Substitutions in a two-helix minibinder against the bS18 alanine N-acetyltransferase

The target is [Ribosomal protein bS18]-alanine N-acetyltransferase from the pseudomallei group.

Target sequence: MTDRYLAPMTDADLDEVVEIERAAYEFPWSRGNFEDSLRNGYFGVCMRHVTGVLVGYCVLMPVVDEMHLLNLCVAPVAQRSGVGLALLREAVRIARAERLDGVLLEVRPSNPRAIRLYERFGFVSVGRRRNYYPAKHRSREDAIVMRLALTKEGGAHGMD
Starting binder sequence: MTKEEITALFERFLKRAGKELEEALSNSKSEKNKKRYIKEYEAHVAKTYGRYLNAIKHAGRVPQ

Modelled complex:
């Protein structure tokens, strides 16, 4: 049925994670950033092909009643194969399990593929952070702030 | 996310959670359910406060 699986990110994954991160981004996270995330108790998720090949990952941070999607990366060889969508579904599953009210993220305006994915998934733009991202020639790029509201599950206590 | 933004999220959460508790109490005729709603509210606030403190501690450490 499925040729891919999800697992929690651990230190053992970080060599592969960092290699993909460096290949995917002009301004990648450092190994230390991933290590700090795990040490701080954030949710790290890896997706692997059944052969063991790492095809994507994400990092999620609970902030009050919101889940902040800090990083979501699809390995170049696995792009356009549904890995990004599957990672977003897992992010939502974790946020719901943690009883959070929404998922927040930032995205570069210059990344229309990611914006399209998020919009199709149900995220909406809710704000902008000026000069948030590093960019070429020591310049900065804004971030679009997007949010997915999580609907409450129906419950018997709403009948009291 | 800045410390100011995180604090604003927490203040809004407290206002919303308080309003939801007030509505639950006003709509209930059961003292047993009212006590349960208060305990659930207190637990929810305590857990969310823990998340708030953790987020404040690490504010500004998220890479770009």
């Amino acid at each position: 049925m499925t040729d891919r699986y999800l697992a929690p990110m651990t230190d053992a994954d970080l060599d592969e994670v960092v290699e993909i991160e460096r290949a995917a981004y002009e301004f990648p996270w450092s190994r230390g950033n991933f290590e700090d995330s795990l040490r701080n108790g954030y949710f790290g998720v890896c997706m692997r092909h059944v052969t063991g090949v790492l095809v994507g990952y994400c990092v999620l941070m609970p902030v009050v009643d919101e889940m902040h999607l800090l990083n979501l990366c699809v390995a170049p060889v696995a792009q356009r194969s549904g890995v990004g969508l599957a990672l977003l579904r897992e992010a939502v599953r974790i946020a719901r399990a943690e009883r959070l009210d929404g998922v927040l993220l930032e995205v570069r305006p210059s990344n229309p593929r990611a914006i399209r994915l998020y919009e199709r998934f149900g995220f909406v733009s809710v704000g902008r952070r000026r000069n948030y991202y590093p960019a070429k020639h020591r310049s900065r790029e804004d971030a679009i702030v997007m949010r997915l509201a999580l609907t409450k599950e129906g419950g018997a206590h709403g009948m009291d | 996310m800045t410390k100011e933004e995180i604090t604003a999220l927490f203040e809004r959460f407290l206002k919303r959670a308080g309003k939801e508790l007030e509505e639950a109490l006003s709509n209930s005729k059961s003292e047993k359910n009212k006590k349960r709603y208060i305990k659930e509210y207190e637990a929810h606030v305590a857990k969310t406060y823990g998340r708030y403190l953790n987020a404040i501690k690490h504010a500004g450490r998220v890479p770009q």

Every structure described here, and every change in binding, came from computation; nothing was measured.

The first mutant carried two substitutions, E5→T in the binder's first helix and V62→A in the loop near its C-terminus. E5 had formed a salt bridge with the target's R129, and V62 had packed against the target's L70. The pair was strongly disfavored by the calculation, so the working design stayed as it was. Neither T5 nor A62 kept a lasting contact with the target. A likely reason is the loss of a charge pair at one site and of greasy surface at the other, but the two effects can't be separated here.

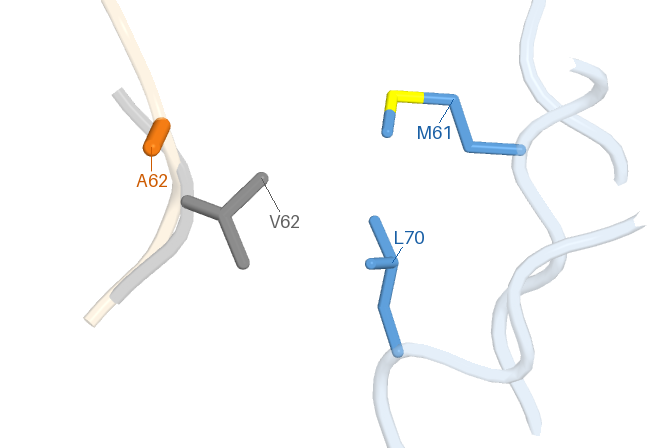
Close-up of V62→A, with the old side chain in gray, the new one in orange and the target's M61 and L70 in blue. Only one of the repeated predictions is pictured each time, with dashes for its possible hydrogen bonds; the description keeps to bonds found in a majority of the models.

Next came A55→P, in the binder's second helix, where A55 sat against the target's V63. This mutant was inferior by the score and was dropped. P55 still touched V63, but the binder's pose shifted, and the loop residue P63 lost its contacts with the target's W29 and N33. Proline fits poorly within a helix, so the harm probably came from the backbone rather than from the contact itself.

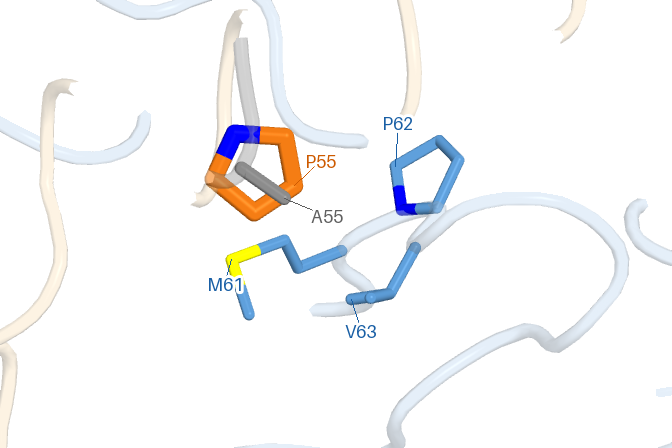
Close-up of A55→P beside the target's M61, P62 and V63.

G50→K changed a second-helix position that had no lasting contact with the target. The calculation saw no real difference, and G50 was kept. K50 found no partner on the target either, which probably explains the neutral result: a long, charged side chain costs little where it meets nothing.

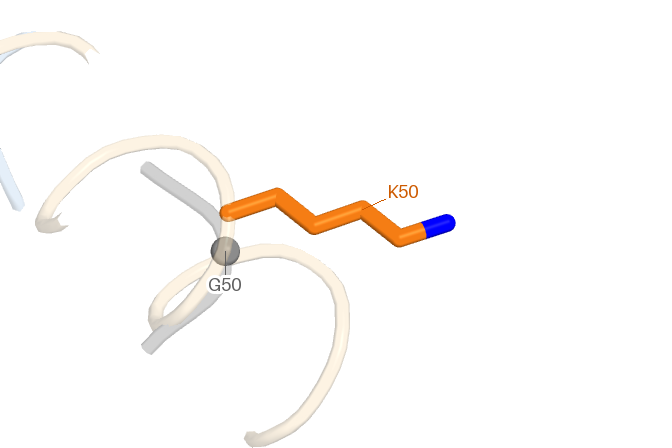
Close-up of G50→K, where no target residue lies close enough to be drawn.

E5→W returned to the first helix and replaced the acid that paired with the target's R129. On its own, this substitution was predicted to destabilize the complex, and E5 remained. W5 packed against the target's L104 instead, while P63 again lost W29 and N33. The new hydrophobic contact apparently did not make up for the lost salt bridge with R129.

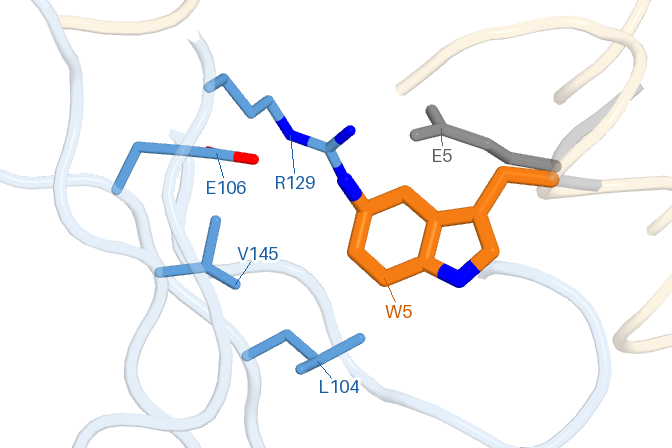
Close-up of E5→W near the target's L104, E106, R129 and V145.

R51→H altered a second-helix residue with several roles: R51 packed against the target's P62, formed a salt bridge with E98 and hydrogen-bonded to E98's backbone. The mutant was level with the working design by the score and was not carried forward. H51 kept only the packing on P62. Losing the charge pair with E98 therefore carried little predicted cost, though contacts also rearranged in the C-terminal loop, where V62 and P63 moved onto the target's Y132.

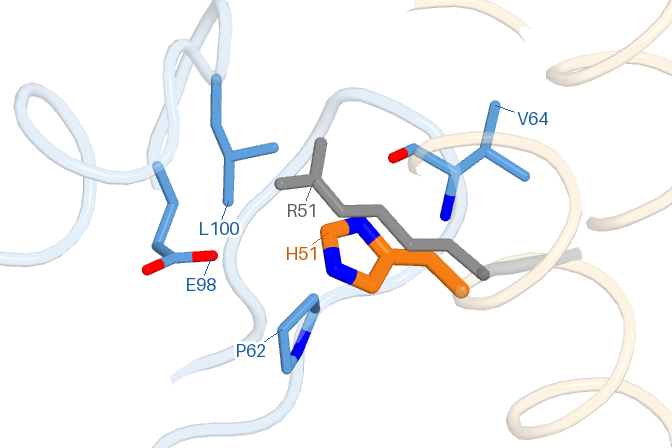
Close-up of R51→H near the target's P62, V64, E98 and L100.

The next mutant joined F10→L in the first helix with Y52→M in the second. Both original aromatic residues had packed against the target's V64. Together the substitutions were disfavored by the calculation, and the working design did not change. L10 and M52 both still reached V64, so the list of contacts alone doesn't explain the drop. The loss of broad aromatic surface is a plausible cause, shared between two sites that were not tested apart.

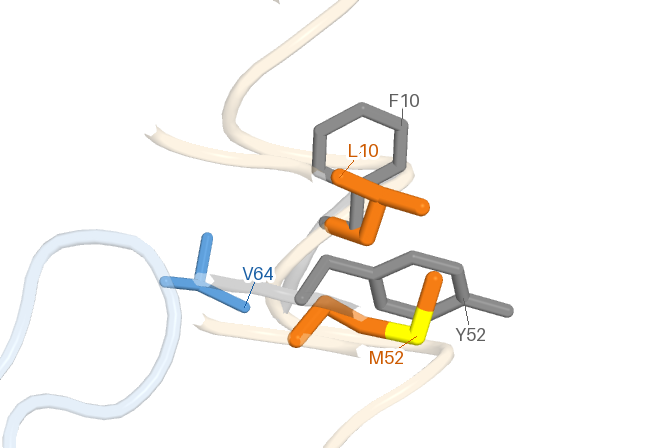
Close-up of F10→L and Y52→M around the target's V64.

F13→D and N54→F were then made together. F13, in the first helix, had packed against the target's V64 and D65; N54, in the second, had made only passing contact with N40 and Y42. By a wide margin, this mutant was inferior by the score, and it was set aside. D13 still touched V64 but now lay near D65, an acid beside an acid, while F54 gained nothing lasting. Charge repulsion at D65 is the likelier problem, although N54→F may have contributed.

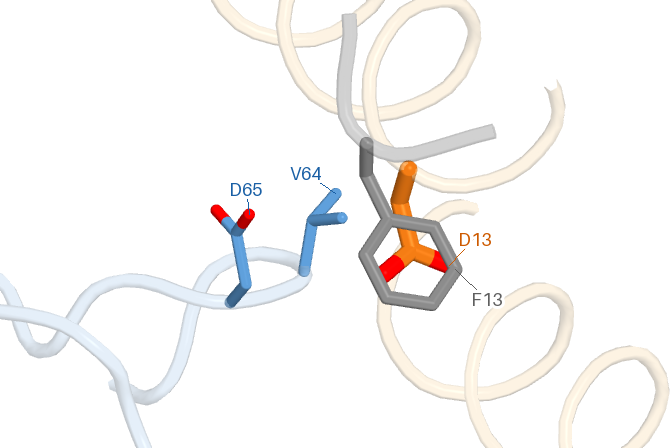
Close-up of F13→D beside the target's V64 and D65.

V62→M tested the loop residue that packed against the target's L70. The score hardly moved, and V62 was retained. M62 only grazed L70, and the binder's S28 and N33 lost their hydrogen bonds to the target's D160. One hydrophobic side chain had replaced another, which may be why the result was so flat.

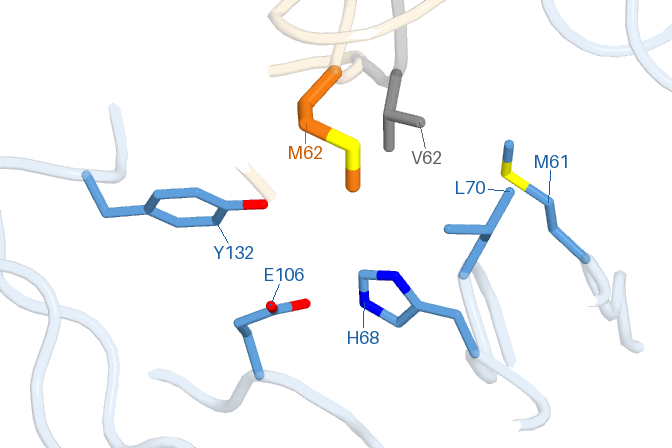
Close-up of V62→M near the target's M61, H68, L70, E106 and Y132.

The following mutant combined R51→Y with P63→Y. R51 still had its packing on the target's P62 and its salt bridge and hydrogen bond with E98; P63, in the loop, packed against W29 and N33. The pair was predicted to stabilize the complex and became the working design. Y51 packed against P62 and L100 and hydrogen-bonded to E98. Y63 covered W29, M61, H68 and L70, and its backbone hydrogen-bonded to Y132. Tyrosine offers both an aromatic face and a polar hydroxyl, which suits a greasy patch next to an acid, but the gain belongs to the pair.

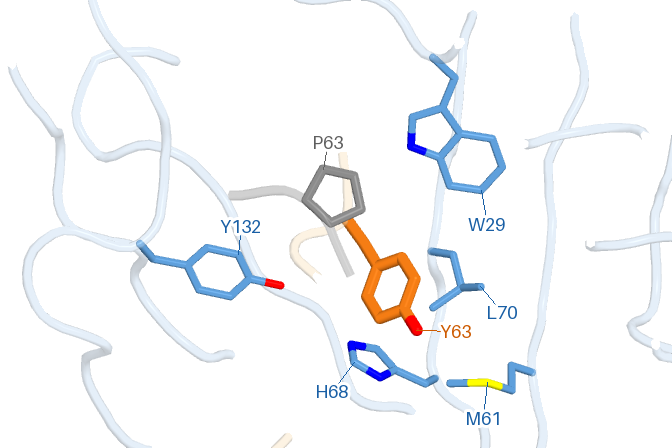
Close-up of P63→Y, with the old binder laid onto the new pose, near the target's W29, M61, H68, L70 and Y132.

Y63→A then cut back the loop tyrosine that had just been introduced, with its wide packing and its backbone hydrogen bond to the target's Y132. The mutant was superior by the score and was carried forward. A63 kept L70 and the backbone bond to Y132 but gave up W29, M61 and H68. Meanwhile the binder's R61 gained hydrogen bonds to S37 and to the backbone of N33. The smaller side chain may have left R61 freer to reach these polar partners.

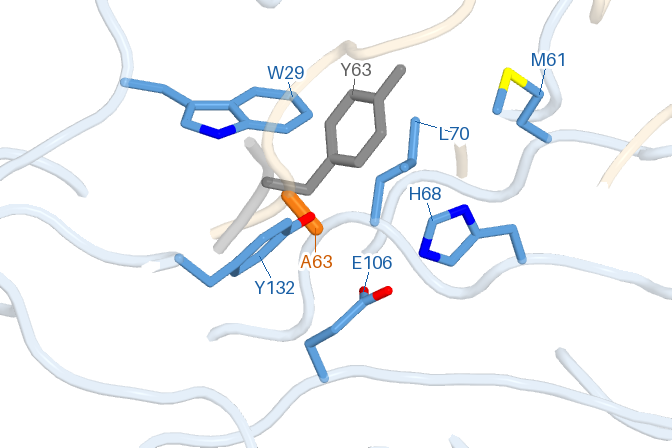
Close-up of Y63→A near the target's W29, M61, H68, L70, E106 and Y132.

R16→N and T48→F came next, one in each helix. R16 had formed salt bridges with the target's D65 and D101, though it also sat near the like-charged K152; T48 had packed against V64. On balance the calculation was indifferent, and neither substitution was kept. N16 made no lasting contact, while F48 spread over V64, D65, R99 and L100. Added packing may have offset lost charge pairing, but the pair cannot show that.

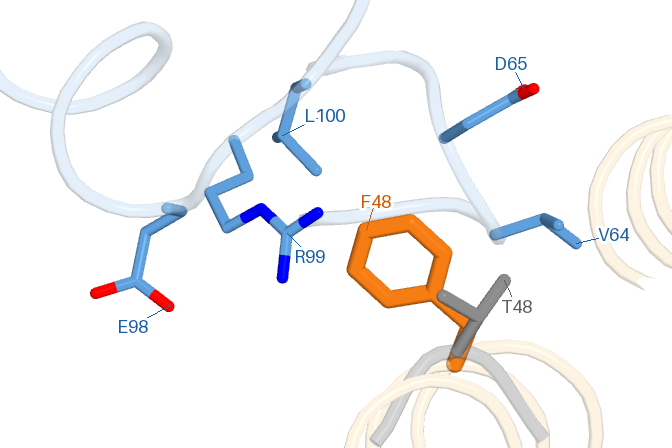
Close-up of T48→F near the target's V64, D65, E98, R99 and L100.

K15→I in the first helix was paired with A63→P in the loop. K15 had no lasting target contact, and A63 held L70 and the backbone bond to Y132. The mutant was inferior by the score, so the working design stood. I15 also touched nothing. P63 packed against L70 and Y132 but lost the backbone hydrogen bond, a likely contributor to the decline, though K15→I cannot be ruled out.

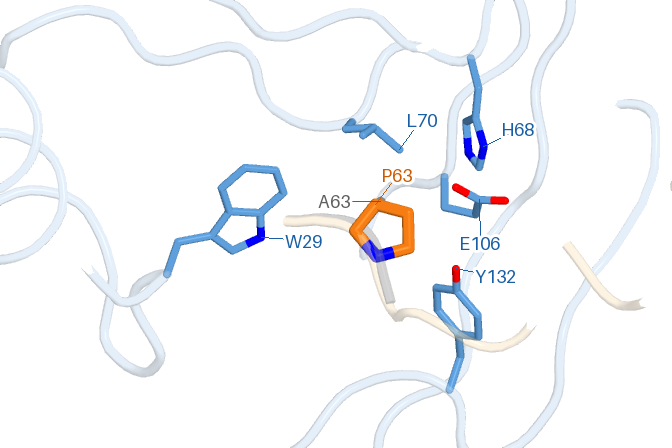
Close-up of A63→P near the target's W29, H68, L70, E106 and Y132.

F13→I and R61→Q were tried together. F13 packed against the target's V64 and D65, and R61 hydrogen-bonded to S37 and to the backbone of N33. This pair was predicted to destabilize the complex severely and was rejected. I13 kept both of F13's contacts with less bulk and no aromatic ring; Q61 lost both hydrogen bonds and made only passing contacts. Either change could have done the damage.

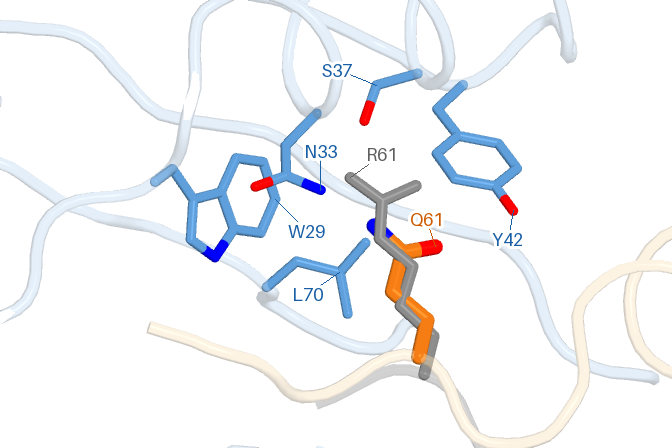
Close-up of R61→Q near the target's W29, N33, S37, Y42 and L70.

F13→E and R61→Y changed the same two positions, starting from the same contacts. Again the result was heavily disfavored by the calculation, and the working design was untouched. E13 sat close to the target's D65 and D101, and the binder's R16 lost its salt bridges with those same acids. Y61 packed against W29 and L70 and still hydrogen-bonded to the backbone of N33. Like charges meeting around residue 13 are the more probable fault, since Y61 was well occupied.

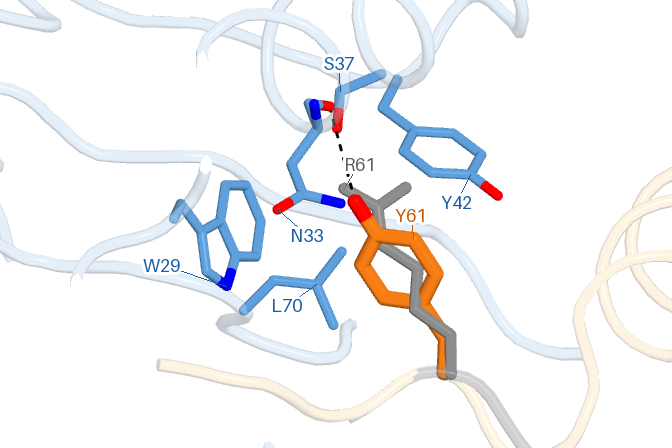
Close-up of R61→Y near the target's W29, N33, S37, Y42 and L70.

R61→K changed only the loop arginine, with its hydrogen bonds to S37 and to the backbone of N33. The mutant was on a par with the working design, and R61 stayed. K61 held S37 but let go of N33. Keeping a long, positively charged side chain was apparently enough to preserve the predicted binding.

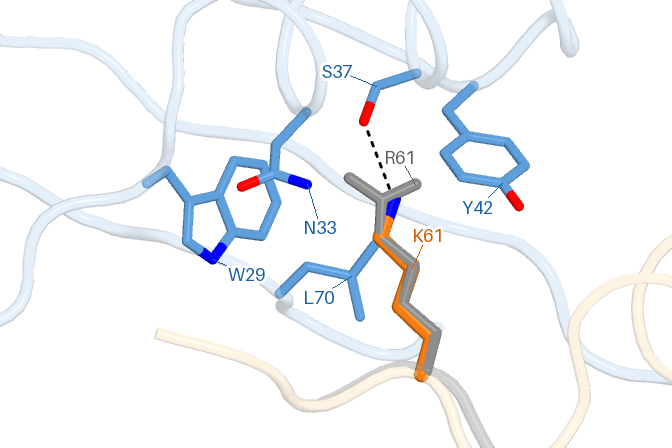
Close-up of R61→K near the target's W29, N33, S37, Y42 and L70.

T48→M and I56→M were both made in the second helix. T48 packed against the target's V64, and I56 had no lasting contact. Together they were favored by the calculation, and both were adopted. M48 reached V64, D65 and L100, while M56 still touched nothing. Methionine's longer, more hydrophobic side chain probably helped at 48, though the contribution of I56→M remains unknown.

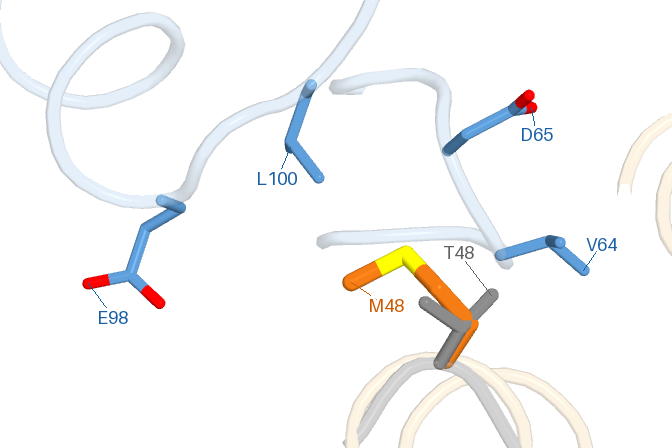
Close-up of T48→M near the target's V64, D65, E98 and L100.

That mutant was the best of the series, and by the score it was far superior to the starting design. It carries T48→M, R51→Y, I56→M and P63→A.

Final binder sequence: MTKEEITALFERFLKRAGKELEEALSNSKSEKNKKRYIKEYEAHVAKMYGYYLNAMKHAGRVAQ

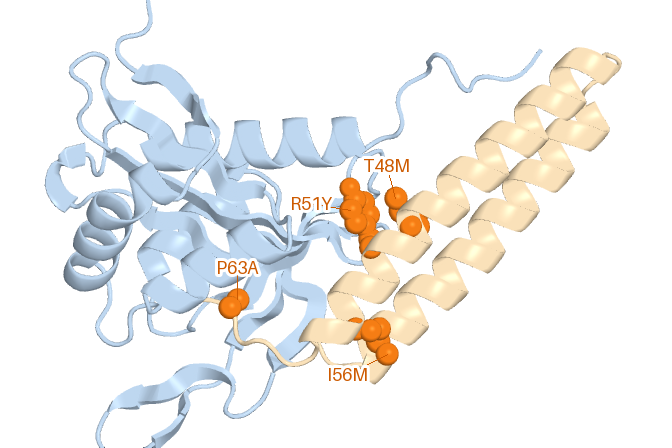
The whole final complex, with the target in pale blue, the binder in pale orange and the side chains that differ from the start as orange spheres.

The predictions favor a binder that lays a hydrophobic face along the target's P62, V63 and V64. F10, F13 and Y52 all meet V64, and every mutant that replaced one of them fared worse, though always alongside a second substitution. Position 13 seems best kept aromatic, and acids there should be avoided because D65 and D101 are close by. At 48, methionine looks suitable for V64 and L100; at 51, tyrosine can serve both P62 and E98, although each arrived with a partner.

Charge matters most clearly at position 5, where an acid should face the target's R129: tryptophan alone was worse there. Position 61 seems to want a long, positively charged side chain near S37 and N33. In the loop, a small residue at 63 is favored over tyrosine, and proline there is doubtful. Position 62 accepts valine or methionine. Proline should be kept out of the second helix at 55, while position 50, which faces no target residue, can vary freely between at least glycine and lysine.